Q: What is the target, and where is the site?

A: It is the FAD-binding domain of the NADPH-dependent nitrate reductase from Aspergillus niger. The site spans several strands, a little helix and an adjoining loop.

Q: The target sequence is: KSWTKATLVKRTDVSWDTRIFTFQLQHDKQTLGLPIGQHLMIKVADPTSKEAIIRSYTPISDTNQEGTMDLLVKIYFDTPTVKGGKMTMALEKLALGSEIDCKGPTGRFEYL

The starting antibody Fv is: VH: QVQLQESGPGLVKPSQTLSLTCSFSGFSLSTKYMAVGWIRQPSGKGLEWLAYIFYNDVPLYNPSLKSRLTISKDTSKNQVSLKITSVTAADTAVYFCARVYDPVIDYWGQGTLVTVSS VL: DIQMTQSTSSLSASVGDRVTITCRASQRIAGHLAWYQQKPGKAVKLLIYYATNLESGVPSRFSGSGSGTDYTLTISSLQQEDFATYFCQQIYDLPLTFGQGTKLEIK

Predicted starting complex, target first:
Amino acid sequence: KSWTKATLVKRTDVSWDTRIFTFQLQHDKQTLGLPIGQHLMIKVADPTSKEAIIRSYTPISDTNQEGTMDLLVKIYFDTPTVKGGKMTMALEKLALGSEIDCKGPTGRFEYL
Amino acid sequence: QVQLQESGPGLVKPSQTLSLTCSFSGFSLSTKYMAVGWIRQPSGKGLEWLAYIFYNDVPLYNPSLKSRLTISKDTSKNQVSLKITSVTAADTAVYFCARVYDPVIDYWGQGTLVTVSS
Amino acid sequence: DIQMTQSTSSLSASVGDRVTITCRASQRIAGHLAWYQQKPGKAVKLLIYYATNLESGVPSRFSGSGSGTDYTLTISSLQQEDFATYFCQQIYDLPLTFGQGTKLEIK
């Protein structure tokens, strides 16, 4: 229910505009424990303004995956005339070893 | 003044564990986004990245070597250590310690030669 | 693994020349690239980070450009102290990998 830290440790290009971002959780045995129909809030600093950007994502990794989580993200790039997606451009610019904040689970259904 | 000094055994026999220590000064590995790590260069070959250990205890390892590598830090001693298990002649190289900040290498040590030989 | 290729291993130039050194990645690296300078007997120096950002204390004659897979280091007017080996590193994904270097020599 509170914000926890996760560290970007890997990115994988699925296509020219789609990435899998792998984040290390704080403990090797930690799992997300994310129920079906629930999602995670991700907080990342805007690389320019330093203001917080908060968006919801459903990780593609197994809920029992230990130590890491994977996010599948389509990047909406800046163009000369149109700004890209705030969160997705921040993730594209995020360096390996950088921390983000995550919080969850949230969503329509929660049993337990 | 940032300084990094590698120390290692010089000679290691095959199948043994290679242990390297980086002693550094002029910065703290507790600084956000700071890391220290290891790069090696076998004779006549290119640079090969081995591992970084970040301020928050998160390691990054070269996937091809991950099963044999352990990186650790002792923040109170300003030291970072690397262990490579089950060494072979292919592990003969000059080993560099490096400071990483905002993920680029901004300071390199002078390097230490390690030879794996019977 | 992402391979970093510097197609020119050695380059001859004169003081005052504009010099361009290239680095090509085997896949997109989205600007996660650094340039380094190495002189014999000296510690390696960072020149450029995130493909285009000049490291503090590096002369403004150095600049970086490029995107996607193709990256360039430019020295706008070569000085005597710039004769060195230059190499790139991608920091996009694991394993972090280096170009093989381009040695810049006096013509």
């Amino acid at each position: 229910k509170s914000w926890t830290k996760a560290t970007l440790v890997k990115r994988t290009d699925v296509s020219w505009d789609t990435r899998i971002f792998t984040f290390q959780l704080q403990h090797d045995k930690q799992t997300l424990g994310l129920p079906i129909g629930q999602h995670l809030m991700i907080k990342v600093a805007d690389p320019t303004s330093k203001e917080a950007i908060i968006r919801s994502y459903t990780p593609i990794s197994d809920t029992n995956q230990e130590g890491t989580m994977d996010l599948l993200v389509k990047i909406y790039f800046d163009t000369p005339t149109v700004k890209g997606g705030k969160m997705t451009m921040a993730l594209e610019k995020l360096a390996l070893g950088s921390e983000i904040d995550c919080k969850g689970p949230t969503g329509r259904f929660e049993y337990l | 003044q940032v300084q990094l000094q590698e120390s290692g055994p010089g000679l290691v026999k095959p199948s043994q564990t290679l242990s390297l220590t980086c002693s550094f000064s002029g910065f703290s590995l507790s600084t956000k986004y700071m890391a220290v790590g290891w790069i090696r260069q076998p004779s006549g070959k290119g640079l090969e990245w081995l591992a970084y250990i970040f301020y928050n205890d998160v390691p990054l390892y070269n996937p091809s070597l991950k099963s044999r590598l352990t990186i650790s830090k002792d923040t109170s001693k300003n030291q970072v250590s690397l262990k490579i298990t089950s060494v072979t002649a292919a592990d003969t190289a000059v080993y560099f310690c490096a400071r990483v900040y905002d993920p680029v290498i901004d300071y390199w040590g002078q390097g230490t030669l390690v030879t794996v030989s019977s | 693994d992402i391979q970093m290729t510097q197609s020119t291993s050695s380059l001859s130039a004169s003081v005052g020349d504009r010099v361009t050194i290239t680095c090509r990645a085997s896949q997109r690296i989205a600007g996660h690239l650094a340039w380094y300078q190495q002189k014999p007997g000296k510690a390696v120096k960072l020149l450029i980070y995130y493909a285009t950002n000049l490291e503090s204390g590096v002369p403004s004659r150095f600049s970086g450009s490029g995107s996607g897979t193709d990256y360039t280091l430019t020295i706008s007017s070569l000085q005597q102290e710039d004769f060195a080996t230059y190499f790139c590193q991608q920091i996009y994904d694991l394993p972090l990998t280096f170009g093989q270097g381009t040695k810049l020599e006096i013509k």

How should I read the positions and results?

A: H: and L: mark the antibody's heavy and light chains, and unprefixed residues belong to the target. Numbering is sequential along each chain. The site comprises Thr7, Val9 to Arg11, Asp13, Arg19, Gln24 and Glu92 to Glu99. Both the structures and the effects of each substitution are computed, not measured.

Q: The first trial changes L:histidine 32 to tyrosine. What happens?

A: L:His32 hydrogen-bonds to the Glu92 backbone and rests against Lys93. The substitution is predicted to weaken binding greatly, so the start remains the running best. The variant cannot be placed reliably on the target, which leaves the cause unclear.

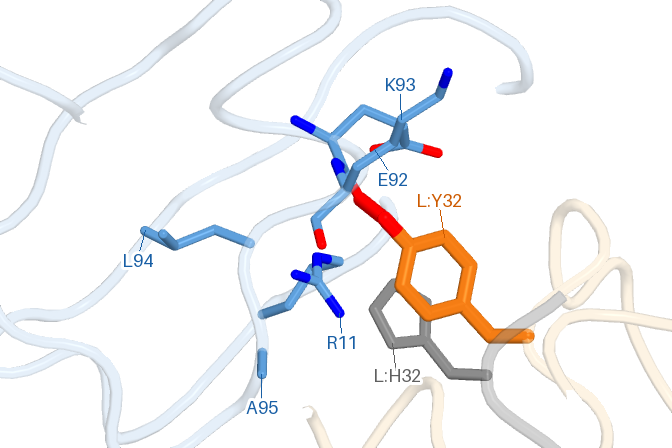
L:histidine 32 (gray) to tyrosine (orange), with the target's Arg11 and Glu92 to Ala95 in blue. These views use one predicted model apiece and draw its polar contacts as dashes; only those that persist from model to model count as bonds in the text.

Q: What about L:tyrosine 50 to glycine?

A: L:Tyr50 only grazes Lys93 and Ala95. Predicted binding is about the same, and the substitution is not kept. Glycine makes no lasting contact, suggesting that the ring contributes little.

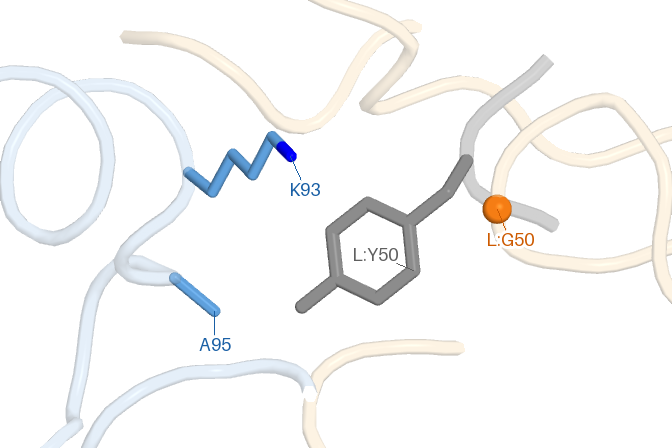
L:tyrosine 50 to glycine, near Lys93 and Ala95.

Q: And L:leucine 94 to isoleucine?

A: L:Leu94, in CDR-L3, lies against Leu96. The modelled interaction gets stronger, making this the running best. Isoleucine lightly brushes Val9, Lys10 and Leu96, while H:Tyr33 loses contact with Ser98. Branching nearer the backbone may fit better here, though the contacts offer no clear explanation.

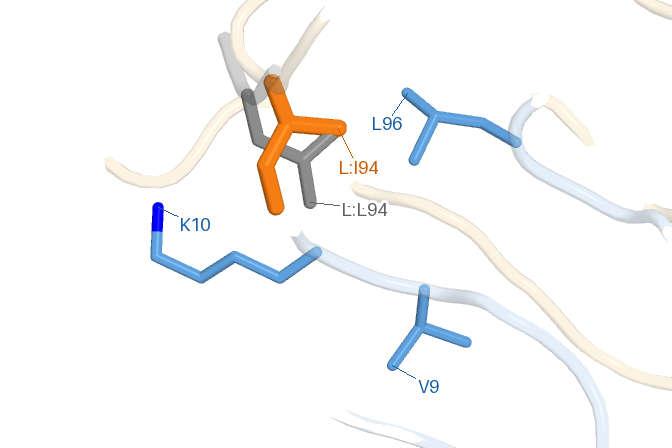
L:leucine 94 to isoleucine, with Val9, Lys10 and Leu96.

Q: How does H:proline 103 to tyrosine fare?

A: H:Pro103, in CDR-H3, sits against Ala95. The substitution is expected to hurt, so proline stays. Tyrosine reaches Ala95, Gly97 and Ser98, while L:Tyr92 gains a hydrogen bond to Glu92 and stops packing against Asp13. The large ring may nudge the antibody into a less favorable position.

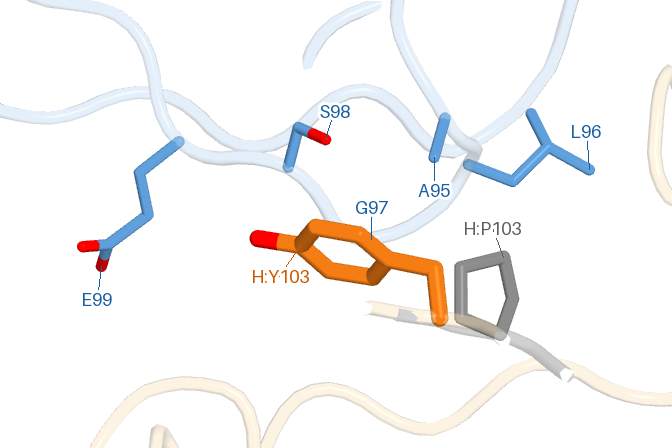
H:proline 103 to tyrosine, alongside Ala95 to Glu99.

Q: What does L:histidine 32 to glutamate do?

A: Histidine still touches Lys93 and the Glu92 backbone. This variant is a poorer predicted binder and is set aside. Glutamate trades those contacts for a salt bridge with Arg11, L:Ala30 leaves Glu92, and H:Tyr33 regains Ser98. A carboxylate cannot donate a hydrogen bond to a backbone carbonyl, and the new charge pair apparently fails to compensate.

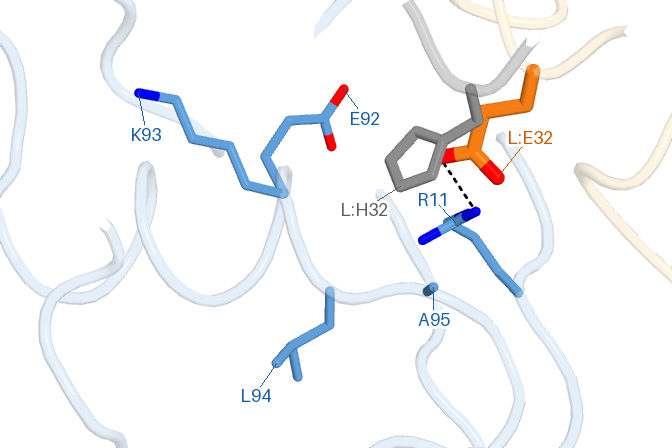
L:histidine 32 to glutamate, with Arg11 and Glu92 to Ala95.

Q: What about H:leucine 60 to methionine?

A: H:Leu60, in CDR-H2, leans on Val9. Methionine is predicted to diminish binding and is dropped. It touches both Val9 and Leu96, while H:Tyr33 meets Ser98 and L:Asp93 packs against Lys10. These added contacts do not explain the result, although ordering a more flexible side chain may carry a cost.

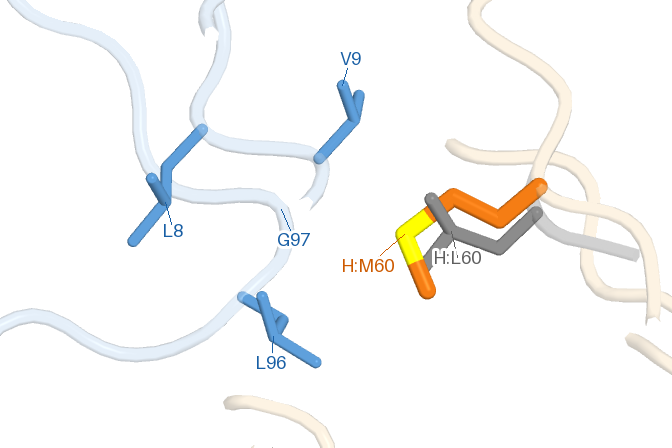
H:leucine 60 to methionine, among Leu8, Val9, Leu96 and Gly97.

Q: And L:aspartate 93 to asparagine?

A: L:Asp93 forms a salt bridge with Lys10, lies against Arg11 and hydrogen-bonds to its backbone. The modelled interaction holds roughly steady, and aspartate stays. Asparagine loses the bridge but keeps both Arg11 contacts, while L:Tyr92 shifts from Asp13 to Glu92. Either the bridge is worth little or that shift offsets its loss.

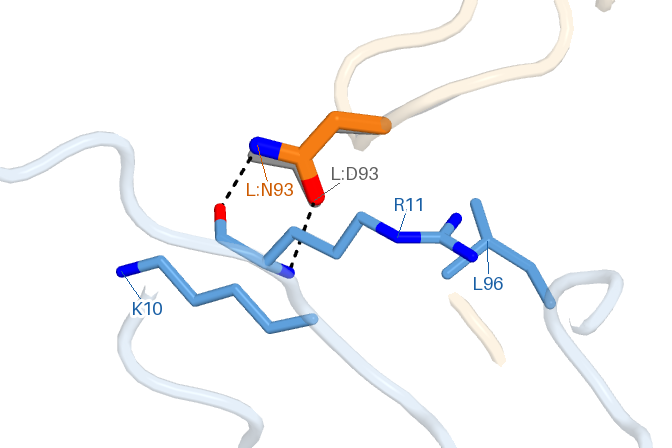
L:aspartate 93 to asparagine, with Lys10, Arg11 and Leu96.

Q: What follows from H:valine 58 to phenylalanine?

A: H:Val58 nestles against Thr7 and Gln24. The modelled interaction gets much weaker, so valine remains. No dependable arrangement of the complex emerges. Plausibly the ring is too large for the space against these strands.

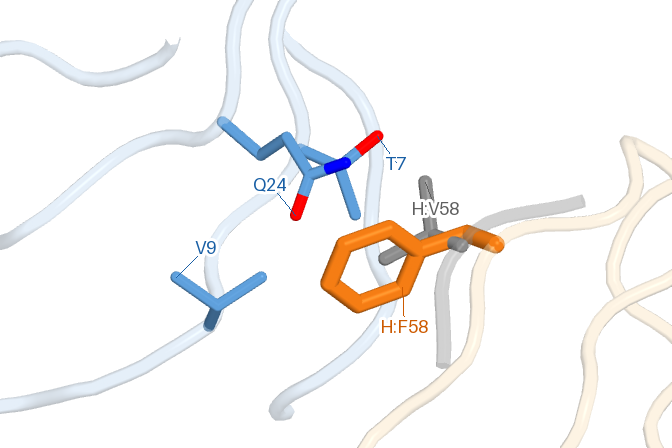
H:valine 58 to phenylalanine, overlaid on the earlier design's pose, with Thr7, Val9 and Gln24.

Q: How about L:alanine 30 to arginine?

A: L:Ala30, in CDR-L1, touches Glu92. Arginine is predicted to weaken binding and is not kept. It makes a salt bridge with Glu92 but also approaches Arg19, and L:His32 loses both its contacts. Repulsion and that disruption probably outweigh the bridge and new packing between L:Asp93 and Lys10.

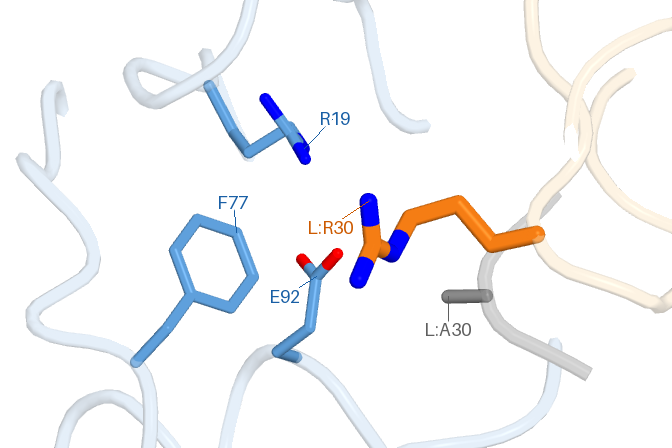
L:alanine 30 to arginine, near Arg19, Phe77 and Glu92.

Q: What does L:histidine 32 to tyrosine do with L:Ile94 present?

A: Histidine again starts against Lys93 and the Glu92 backbone. This time predicted binding is essentially unchanged, and the running best stands. Tyrosine hydrogen-bonds to the backbones of Glu92, Lys93 and Leu94 and touches Ala95. L:Ala30 loses Glu92, while H:Tyr33 regains Ser98. The contrast with the first trial suggests that tolerance for this ring depends on the residue at L:94.

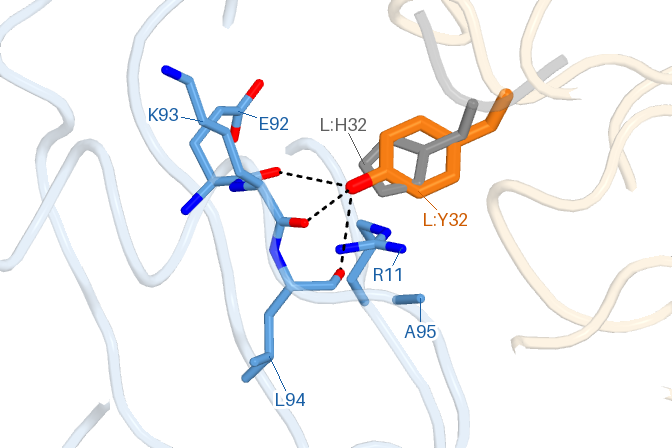
L:histidine 32 to tyrosine, beside Arg11 and Glu92 to Ala95.

Q: And H:phenylalanine 54 to tyrosine?

A: H:Phe54 lies over Gly97. The added hydroxyl is expected to hurt, so phenylalanine stays. Tyrosine still covers Gly97, and H:Tyr33 regains Ser98, so the contacts show no obvious fault. Perhaps the hydroxyl sheds water without finding a partner.

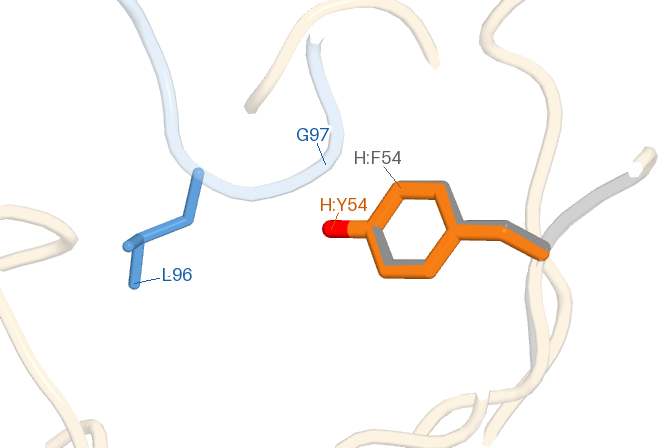
H:phenylalanine 54 to tyrosine, with Leu96 and Gly97.

Q: What about L:alanine 30 to glycine?

A: The alanine methyl group meets Glu92. Removing it leaves predicted binding much as it is, and alanine is retained. Glycine has no consistent target contact, so that packing seems dispensable.

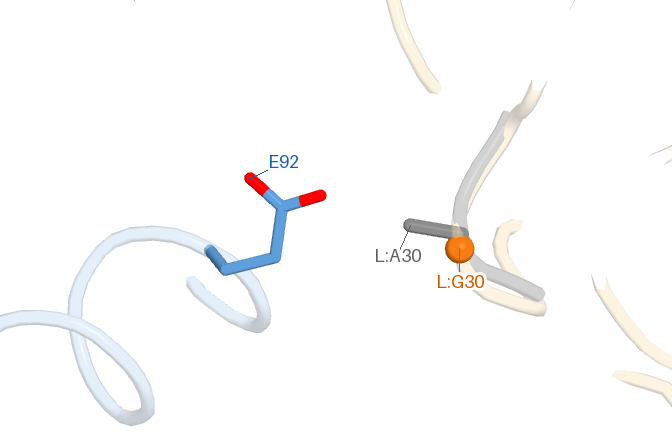
L:alanine 30 to glycine, beside Glu92.

Q: How does H:proline 103 to glycine fare?

A: Proline still rests on Ala95. Glycine is predicted to boost binding greatly, and it joins L:Ile94 in the running best. It only skims Ala95 and Leu96, but H:Asn56 now packs against Glu99 and H:Leu60 against Leu96. Removing bulk and freeing the backbone may let CDR-H2 settle closer, which would also fit the poorer result with tyrosine.

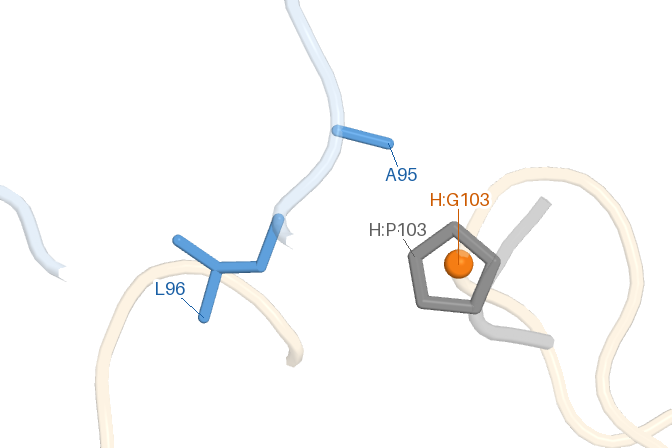
H:proline 103 to glycine, with Ala95 and Leu96.

Q: What does L:glutamate 55 to arginine do?

A: L:Glu55, in CDR-L2, makes no stable contact with the target. The modelled interaction hardly changes, and glutamate stays. Arginine finds no partner either, although L:Arg28 comes near the like-charged Arg19. The position is probably too remote to matter much.

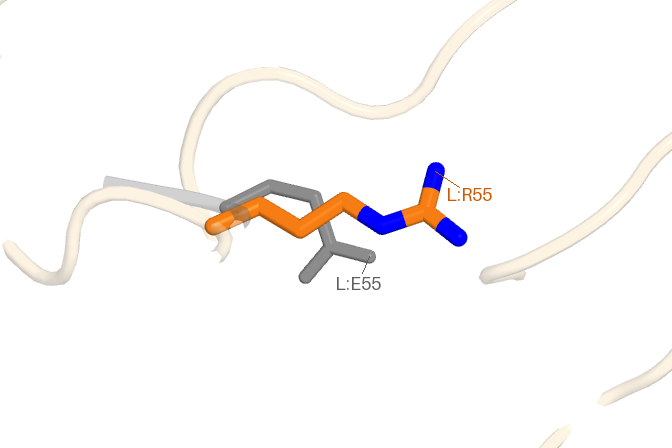
L:glutamate 55 to arginine, with no target residue near enough to draw.

Q: And L:tyrosine 92 to lysine?

A: L:Tyr92 packs against Arg11 and Asp13, hydrogen-bonds to Asp13 and Arg19, and bonds to Arg11 through its own backbone. The lysine variant is a poorer predicted binder and is dropped. It keeps the Arg11 contacts and forms a salt bridge with Asp13, but brings positive charge near Arg19, and L:Gln27 loses a hydrogen bond to Asp13. A neutral hydroxyl probably suits this patch because it can partner both charges.

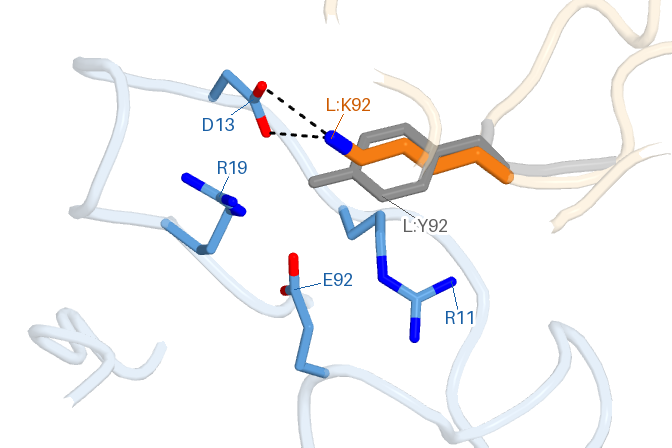
L:tyrosine 92 to lysine, among Arg11, Asp13, Arg19 and Glu92.

Q: Which design is best overall?

A: The one combining L:leucine 94 to isoleucine with H:proline 103 to glycine, a far better predicted binder than the start, with a confidently modelled interface. Its sequence is: VH: QVQLQESGPGLVKPSQTLSLTCSFSGFSLSTKYMAVGWIRQPSGKGLEWLAYIFYNDVPLYNPSLKSRLTISKDTSKNQVSLKITSVTAADTAVYFCARVYDGVIDYWGQGTLVTVSS VL: DIQMTQSTSSLSASVGDRVTITCRASQRIAGHLAWYQQKPGKAVKLLIYYATNLESGVPSRFSGSGSGTDYTLTISSLQQEDFATYFCQQIYDIPLTFGQGTKLEIK

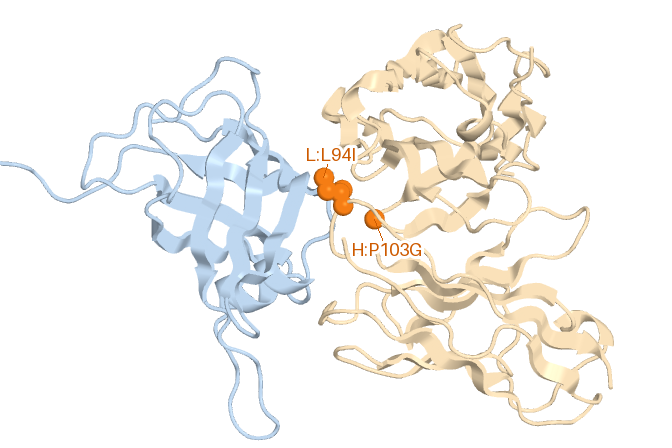
The whole final complex, with the target pale blue, the binder pale orange and side chains that differ from the start as orange spheres.

Q: What does this target want from a binder?

A: On the heavy chain, the predictions favor a snug CDR-H2. That means a nonpolar ring at H:54 over Leu96 and Gly97, compact valine at H:58 against Thr7 and Gln24, and leucine at H:60 against Val9 and Leu96. H:Tyr55 and H:Asn56 hydrogen-bond to Glu99, and H:Asn56 also to Thr7, though neither is varied here.

On the light chain, they favor tyrosine at L:92, bridging Asp13 and Arg19, and a hydrogen-bond donor such as histidine at L:32 for the Glu92 backbone. Aspartate or asparagine serves at L:93 against Arg11, and a small residue suits L:30. Glycine at H:103 and isoleucine at L:94 are preferred despite making little contact, possibly because they let their neighbors fit.

The predictions argue against large rings at H:58 and H:103, a hydroxyl at H:54, methionine at H:60, glutamate at L:32, and positive charge near Arg19 at L:30 or L:92. On this surface, an extra contact or salt bridge is no guarantee of stronger predicted binding.